Client: The site on this bacterial VapC45 PIN like domain-containing protein is a greasy, mostly helical patch with charged residues around it. How does a 72-residue minibinder cover the hydrocarbon while accommodating the charges?

The target sequence is MSRVKPAEVSFYLDADLLGLAHVLAALRPDVTFPGDPGIVIHKRERPPCPVLTPAAKDTEWIPVAAQNRWLIITRDRRIQEHRGEIIAVRESGARMVALSGPDARGTFEQLEIVMIQWRAITQLLTKPGPFIYTATRTSLRAVSLD

The starting binder is QEDDLSDEELAREAAEMRRFVKAFAKLARKKLARGEISKERLKRILRNAARRFRKNFGDEELSDILREALDQ

The two are predicted to dock like this:
Amino acid sequence: MSRVKPAEVSFYLDADLLGLAHVLAALRPDVTFPGDPGIVIHKRERPPCPVLTPAAKDTEWIPVAAQNRWLIITRDRRIQEHRGEIIAVRESGARMVALSGPDARGTFEQLEIVMIQWRAITQLLTKPGPFIYTATRTSLRAVSLD
Amino acid sequence: QEDDLSDEELAREAAEMRRFVKAFAKLARKKLARGEISKERLKRILRNAARRFRKNFGDEELSDILREALDQ
């Protein structure tokens, strides 16, 4: 008799990527997002996300993602928000990939980046934080946290 | 279950990439209908993505995926 086993969640997509999050979380049990009610997929049970709402502030959800050792996927931020993000990542030990470039504005373009960079992104799952990488269709580059 | 990546796990990852490609083609449906991308451009994008993922899709398979997504 086959039993449902717990999913090990590896990825958290933040509120700026909910369209992409719904696509990925429907394909894989190891992807979660704020407000995710959980699901059984491929004989794995993904629990509800402890970040209950997309309205959670960076100071609230980034430490949660770091505590759970999720790889955060987010959209590249504007310069002022970028500094607060760097501080939160550095202080919490969080691991983040920011989808960047002129084409990262819609779910179609975001999924394109993820597909192209998927191997490199999954290799980051073994890298200890803190880090931020930016990902485009052609590059994956580390951001200085200094 | 703590296994090193096996040939079976690598094949499973390739199957997951195939699912990504199908989901991507469905998202492209609206863009194709509005003329914002061509079928030829979408096929090229999907082929390039598939090559990065270790599995090389043939042109007939990509055309079938596009037809399935667009006719659904």
């Amino acid at each position: 008799m086959s039993r449902v086993k717990p999913a090990e969640v590896s990825f958290y997509l933040d509120a700026d990527l909910l369209g992409l999050a719904h696509v990925l979380a429907a394909l894989r049990p190891d992807v979660t997002f704020p407000g995710d009610p959980g699901i059984v997929i491929h004989k794995r049970e993904r629990p509800p996300c402890p970040v209950l709402t997309p309205a959670a502030k960076d100071t609230e959800w980034i430490p949660v993602a770091a505590q759970n050792r999720w790889l955060i996927i987010t959209r590249d931020r504007r310069i002022q928000e970028h500094r607060g993000e760097i501080i939160a990542v550095r202080e919490s030990g969080a691991r983040m990939v920011a989808l960047s470039g002129p084409d990262a504005r819609g779910t179609f373009e975001q999924l394109e980046i993820v597909m192209i960079q998927w191997r490199a992104i999954t290799q980051l799952l073994t890298k200890p934080g803190p880090f931020i990488y930016t990902a485009t269709r052609t590059s994956l580059r580390a951001v200085s946290l200094d | 279950q703590e296994d090193d990546l096996s040939d079976e796990e690598l094949a499973r990852e390739a199957a997951e990439m195939r699912r990504f490609v199908k989901a991507f083609a469905k998202l492209a449906r609206k863009k194709l209908a509005r003329g914002e991308i061509s079928k030829e451009r979408l096929k090229r994008i999907l082929r390039n993505a598939a090559r990065r993922f270790r599995k090389n899709f043939g042109d007939e398979e990509l055309s079938d995926i596009l037809r399935e997504a667009l006719d659904q």

Consultant: It lays two helices across the patch. On its first helix, Met17, Phe20, Phe24 and Leu27 cover a target surface that includes Phe108, Leu111, Met115 and Trp118, while its second helix reaches toward the target's Ile116 and Arg119. Every structure and change in binding here is a prediction, not a measurement. Mutations are always in the binder, and each mutant is compared with the current lead, initially the starting design.

Client: Is K31E+F53Y+R54Q predicted to strengthen or weaken binding?

Consultant: Predicted to weaken it, with no reliable placement on the target. The binder's Lys31 pairs with the target's Glu109, so glutamate there would bring two negative charges together. That is a plausible cause, but this mutant also changes Phe53, beside the target's Trp118, and Arg54, beside its Arg119.

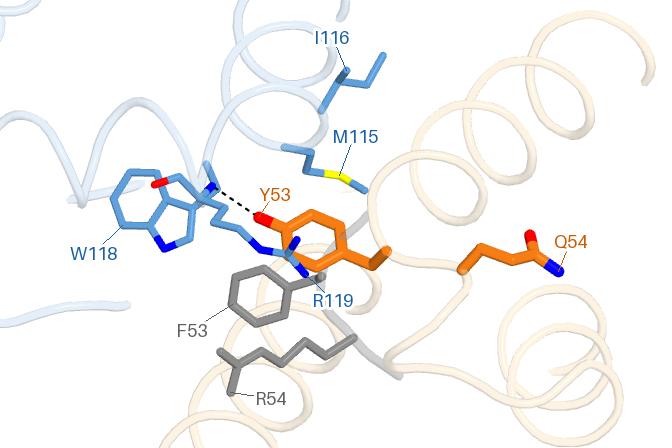
F53Y and R54Q near the target's Trp118 and Arg119, with old side chains gray, new ones orange and target residues blue. The close-ups each come from a single predicted structure, whose polar contacts are dashed; the description keeps to bonds found in a majority of the models.

Client: Can you tell me whether E16L+I37Y+R52F improves or worsens binding?

Consultant: Worsens it, in the prediction, and the binding geometry becomes uncertain. Leucine cannot keep Glu16's salt bridge to the target's Arg28. Aromatic rings also replace Ile37 and Arg52, which rest on the target's Phe108 and Ile116. The three effects cannot be separated.

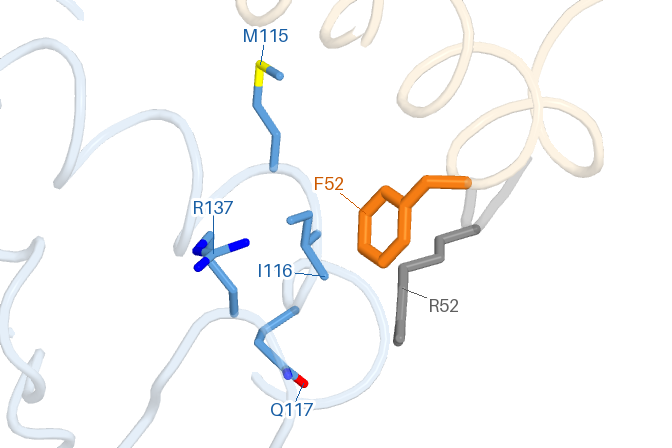
R52F overlaid on the lead's pose, near the target's Met115, Ile116 and Arg137.

Client: In what direction, if any, would E16G move binding?

Consultant: Downward, as modelled, without a dependable bound structure. Glycine gives up the pairing with the target's Arg28 and also makes a helix more flexible. Either could contribute.

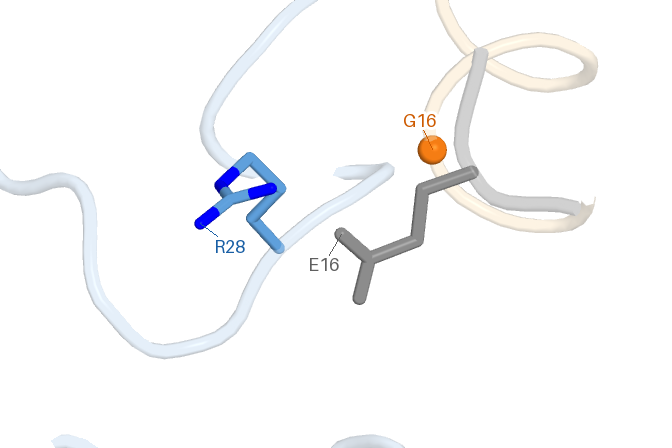
E16G overlaid on the lead's pose, beside the target's Arg28.

Client: Is E16Q+F20K expected to strengthen or weaken binding?

Consultant: Expected to weaken it greatly, leaving no trustworthy complex. Glutamine removes the charge facing the target's Arg28, and lysine puts a charge where Phe20 nestles among the target's Leu24, Met115 and Trp118. Burying a charge is costly, so I suspect the lysine, though it is not isolated.

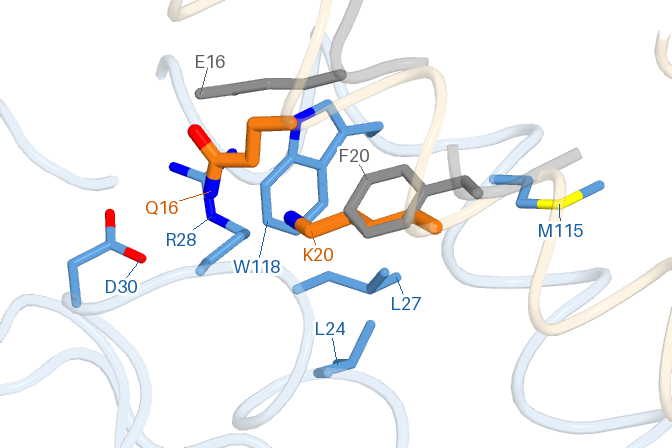
F20K and E16Q overlaid on the lead's pose, among the target's Leu24, Arg28, Met115 and Trp118.

Client: Does I45R+N48R+N56M improve or worsen binding?

Consultant: Improves predicted binding, and it becomes the current lead. Ile45 merely leans on the target's Glu112, whereas Arg45 forms a salt bridge with it, despite the target's positive Arg137 nearby. Arg48 newly grazes the target's Ile116, and position 56 makes no lasting contact either way. Elsewhere, the binder's Met17 reaches Trp118, and its Arg54 no longer sits by the like-charged Arg119. Better charge matching may explain the gain, but the credit belongs to the trio.

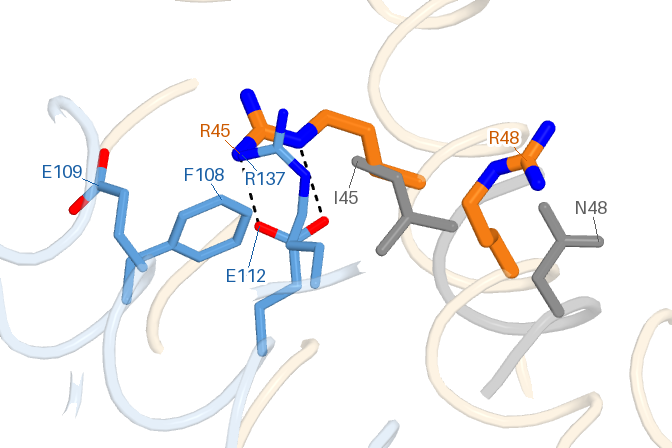
I45R and N48R near the target's Phe108, Glu112 and Arg137.

Client: Which way, if any, would R45L+A49Y move binding?

Consultant: Neither way; predicted binding stays put, and so does the lead. Leu45 gives up the salt bridge and settles against the target's Phe108. Where Ala49 touches the target's Met115, tyrosine meets Ile116 and hydrogen bonds to Glu112. One polar partner for that glutamate may be standing in for another.

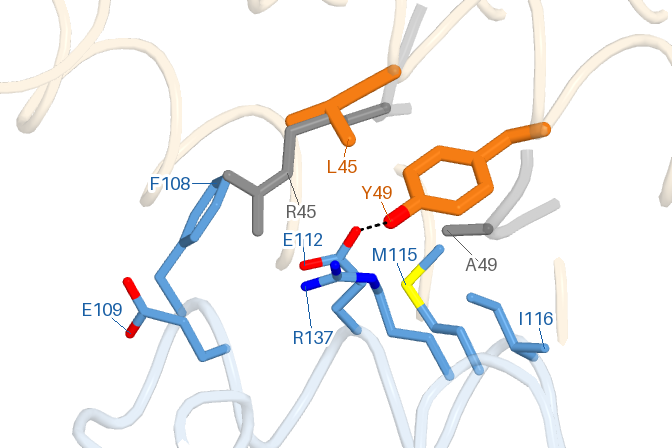
R45L and A49Y near the target's Phe108, Glu112, Met115 and Ile116.

Client: Is K31Y predicted to strengthen or weaken binding?

Consultant: Predicted to weaken it. Tyrosine keeps the contact with the target's Phe108 and hydrogen bonds to its Thr107 backbone, but loses the salt bridge to Glu109. The binder's Arg41 picks up that glutamate, apparently without making up the difference. Lysine seems to suit this spot by offering hydrocarbon to the ring and a charge to the acid.

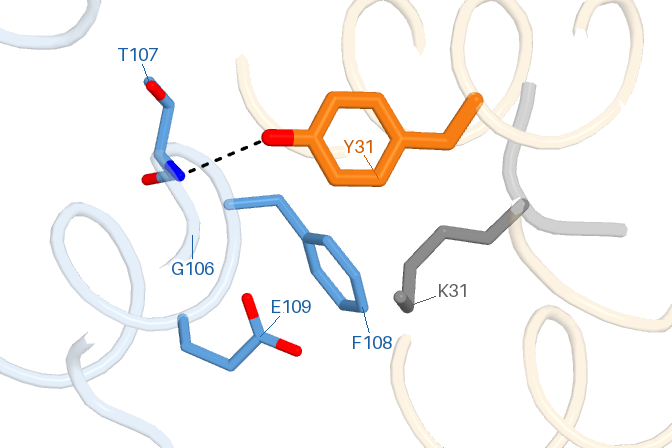
K31Y beside the target's Thr107, Phe108 and Glu109.

Client: Can you tell me whether M17W+A23V improves or worsens binding?

Consultant: Neither; it looks neutral in the prediction and is not kept. Val23 sits more fully than alanine against the target's Val23, Leu27 and Leu111. Trp17, however, keeps only the target's Met115, where methionine also reaches Trp118, and the binder's Ala28 loses touch with Phe108. The extra bulk seems to redistribute packing without improving it.

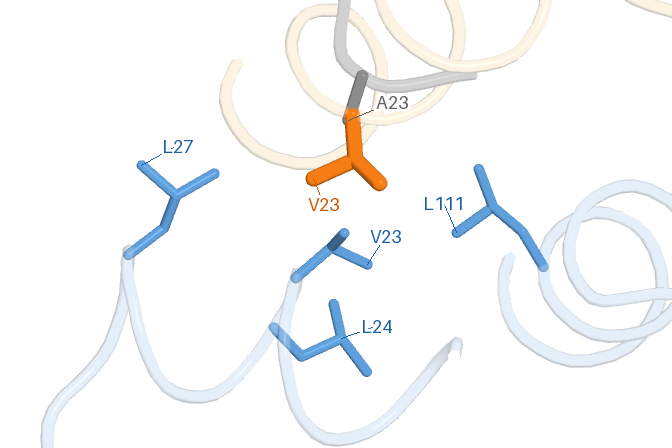
A23V facing the target's Val23, Leu24, Leu27 and Leu111.

Client: In what direction would F24V move binding?

Consultant: Downward, by the prediction. The binder's Phe24 spans the target's Phe108, Leu111, Glu112 and Met115. Valine keeps the hydrophobic neighbours but falls short of Glu112. It probably fills the space less well, and its branched side chain is also less comfortable in a helix.

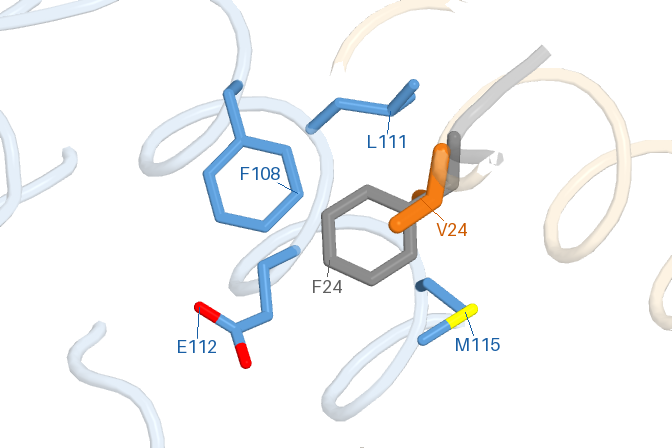
F24V among the target's Phe108, Leu111, Glu112 and Met115.

Client: Is E13K+F24L+K31A expected to strengthen or weaken binding?

Consultant: Expected to weaken it sharply, with no convincing bound arrangement. In the current lead, Glu13 pairs with the target's Arg119, and lysine reverses that charge. The mutant also removes the ring at 24 and Lys31's bridge to the target's Glu109, so the blame cannot be assigned.

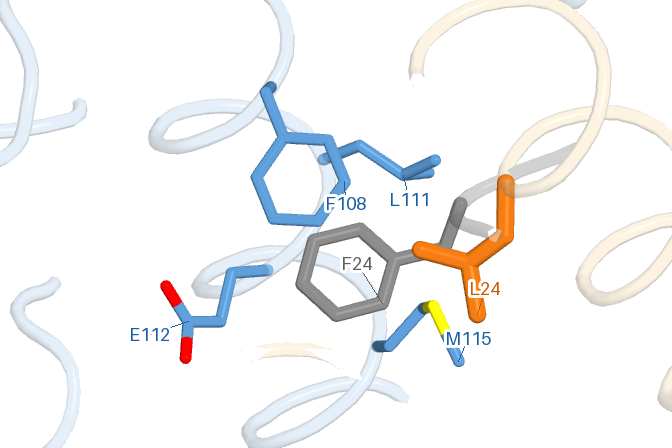
F24L among the target's Phe108, Leu111, Glu112 and Met115.

Client: Does E13D+F20K improve or worsen binding?

Consultant: Worsens predicted binding severely, and the placement is unreliable. Aspartate shortens the side chain facing the target's Arg119 but keeps its charge. Lysine again replaces Phe20 in hydrophobic surroundings, and a second large loss alongside a different mutation strengthens my suspicion of it.

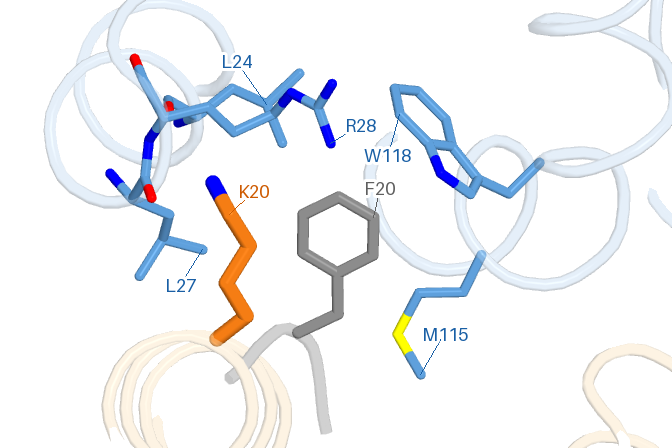
F20K overlaid on the lead's pose, among the target's Leu24, Leu27, Met115 and Trp118.

Client: Where would F20Y+F24K+A49V move binding?

Consultant: Far downward, as computed, with no settled position on the target. Both of the binder's central rings change: one gains a hydroxyl, and the other becomes a charge beside the target's Leu111 and Met115. Valine also adds branching where Ala49 meets Met115. Polar groups on the greasy patch are the likeliest trouble.

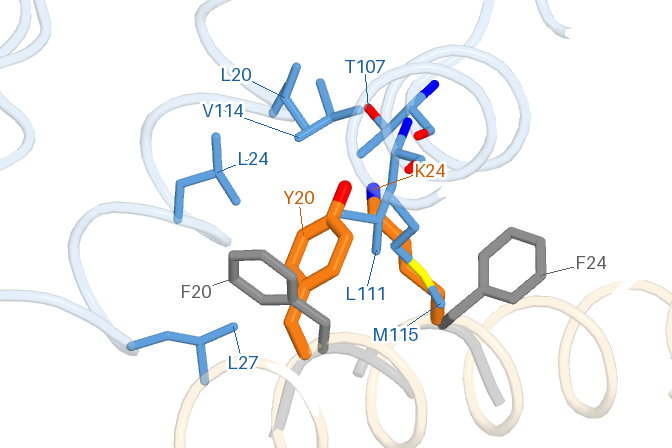
F20Y and F24K overlaid on the lead's pose, near the target's Leu24, Leu111 and Met115.

Client: Is F24M+A28F+R52M predicted to strengthen or weaken binding?

Consultant: Predicted to weaken it greatly, and no credible complex emerges. Methionine replaces the ring at 24, phenylalanine may crowd the target's Phe108 where Ala28 fits, and Met52 cannot keep arginine's hydrogen bond to the target's Ile116 backbone. Hydrophobic character alone is evidently not enough.

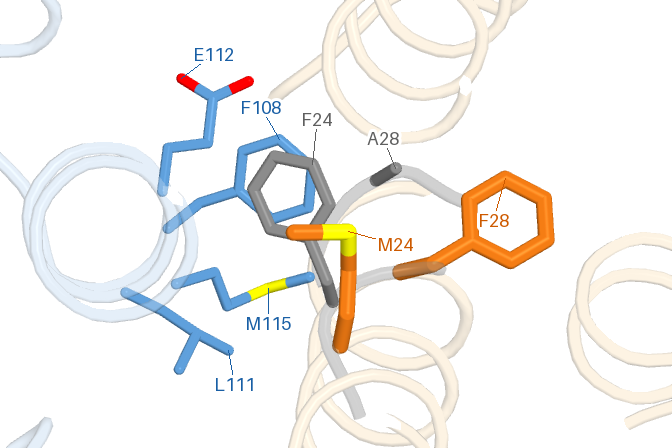
F24M and A28F near the target's Phe108, Leu111 and Met115.

Client: Can you tell me whether A49M improves or worsens binding?

Consultant: Improves it, according to the prediction, making this the current lead. Alanine touches only the target's Met115, while methionine also lies along Glu112, and the binder's Phe53 now reaches Met115 too. This mutation stands alone, so the credit is its own. A long, flexible side chain probably fills space that alanine leaves open.

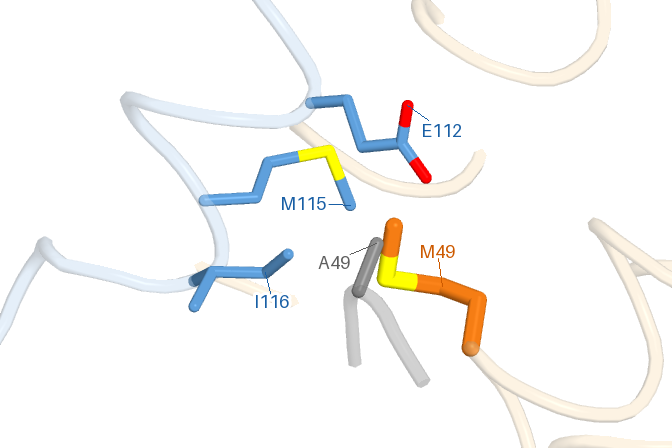
A49M beside the target's Glu112, Met115 and Ile116.

Client: In what direction, if any, would E16P+F20M+R52L move binding?

Consultant: No direction; modelled binding holds level, and the lead is unchanged. Pro16 only brushes the target's Arg28, Met20 keeps most of the ring's contacts, and Leu52 rests on the target's Ile116 without the hydrogen bond. The binder's Arg19 gains hydrogen bonds to the target's His42 and Leu27 backbone, which may compensate. So the Glu16 salt bridge is not indispensable, at least in this combination.

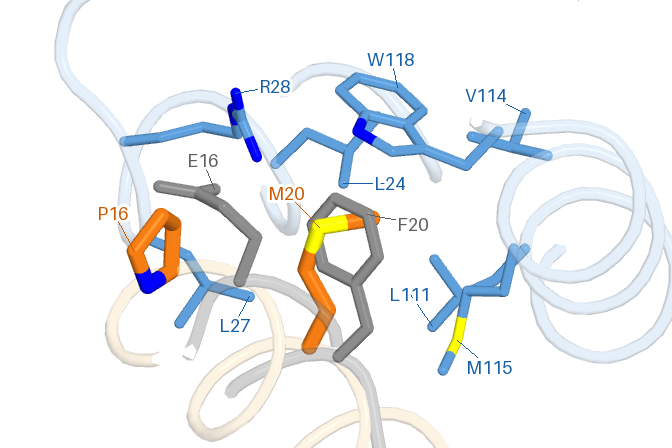
F20M and E16P near the target's Leu24, Arg28, Met115 and Trp118.

Client: Is F20M alone expected to strengthen or weaken binding?

Consultant: Neither; predicted binding stays about the same, so Phe20 remains. Methionine loses the target's Leu27 and Arg28 but still covers its Leu24, Met115 and Trp118. This spot appears to need hydrophobic bulk more than an aromatic ring.

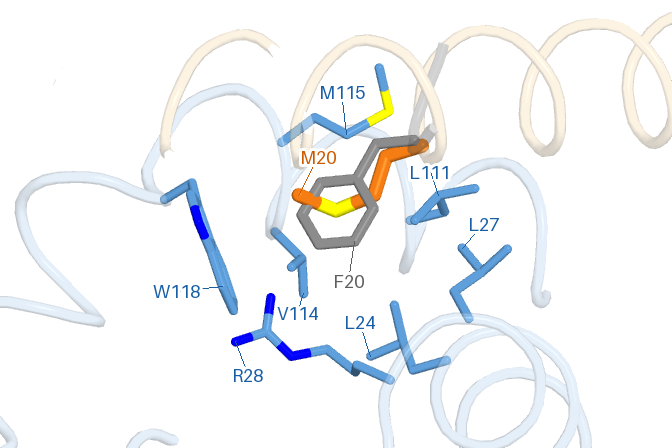
F20M among the target's Leu24, Leu27, Met115 and Trp118.

Client: Does R52V improve or worsen binding?

Consultant: Neither; it looks neutral as computed, and Arg52 stays. Valine retains the contact with the target's Ile116 and drops the hydrogen bond to its backbone. That bond presumably adds little, perhaps because water can serve as well.

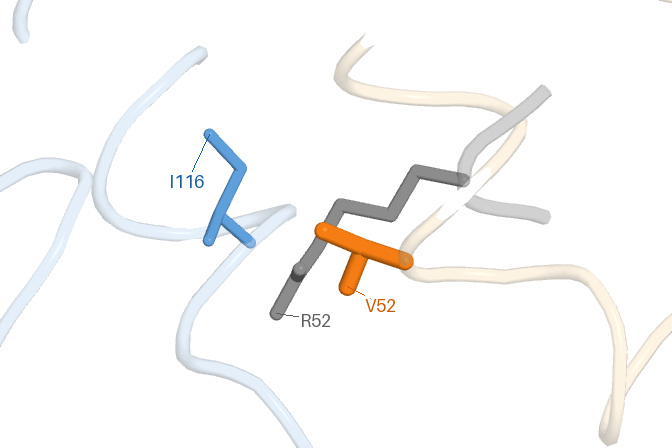
R52V beside the target's Ile116.

Client: Which way would F20M+A28H+R52Q move binding?

Consultant: Steeply downward, in the prediction, with the bound geometry in doubt. Met20 is tolerated alone and position 52 accepts valine, so suspicion falls on histidine replacing Ala28 against the target's Phe108. Both mutants with a ring at 28 fare very poorly, which suggests crowding, though neither isolates it.

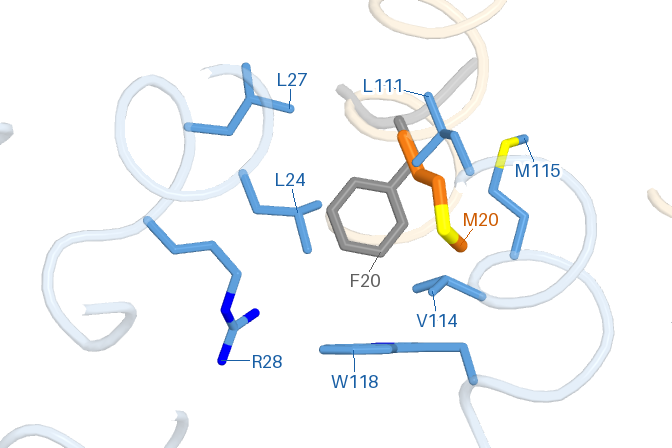
F20M overlaid on the lead's pose, among the target's Leu24, Met115 and Trp118.

Client: Is E13S+R19P predicted to strengthen or weaken binding?

Consultant: Predicted to strengthen it, and it becomes the current lead. Pro19 sits against the target's Leu27, which arginine only skims. Ser13 gives up the salt bridge to the target's Arg119 and makes no lasting contact. Better nonpolar packing may help, but proline usually strains a helix, and the contacts do not fully explain the gain.

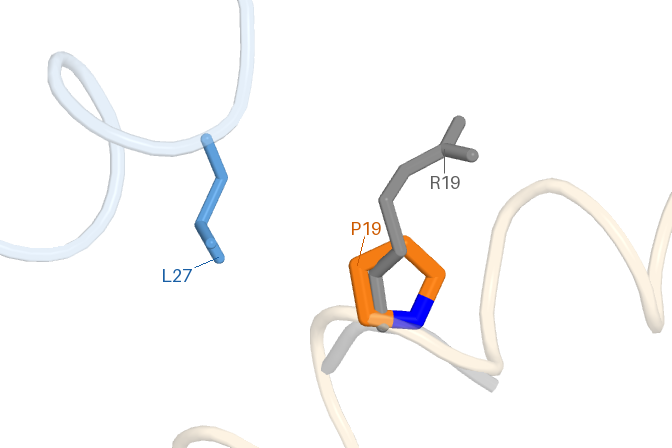
R19P beside the target's Leu27.

Client: Which design comes out best overall?

Consultant: That one, carrying E13S+R19P+I45R+N48R+A49M+N56M. It has a confidently modelled interface and is predicted to bind far better than the start.

Its sequence is QEDDLSDEELARSAAEMRPFVKAFAKLARKKLARGEISKERLKRRLRRMARRFRKMFGDEELSDILREALDQ

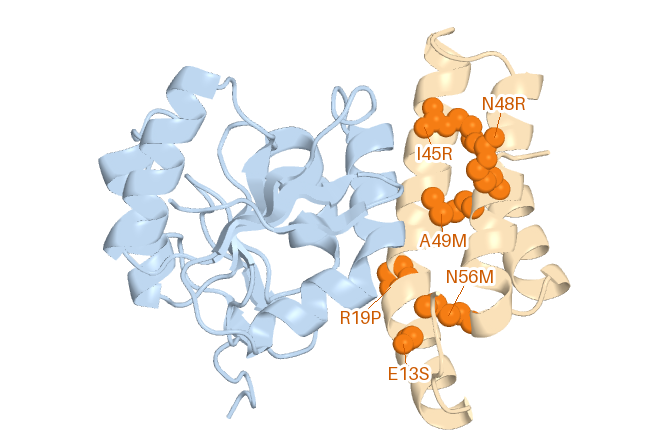
The final complex, with the target pale blue, the binder pale orange and side chains that differ from the start as orange spheres.

Client: So what does this target want from a binder?

Consultant: The predictions favor a well-fitted hydrophobic core. On the binder, that means phenylalanine at 24 over the target's Phe108, Leu111 and Met115, phenylalanine or methionine at 20 by its Trp118, and methionine at 49 along its Glu112 and Met115. The binder's Met17 and Leu27 complete the cover, and its Ala28 is probably best left small.

At the rim, they favor Lys31 facing the target's Glu109 and a polar partner for its Glu112, such as Arg45. The binder's Glu16, paired with the target's Arg28, is worth keeping though not essential, while positions 13 and 52 allow more freedom. The predictions argue against shrinking Phe24, losing the charge at 31 or putting glycine at 16. On the weaker evidence of combined mutations, they also discourage charges at 20 or 24 and bulky rings at 28.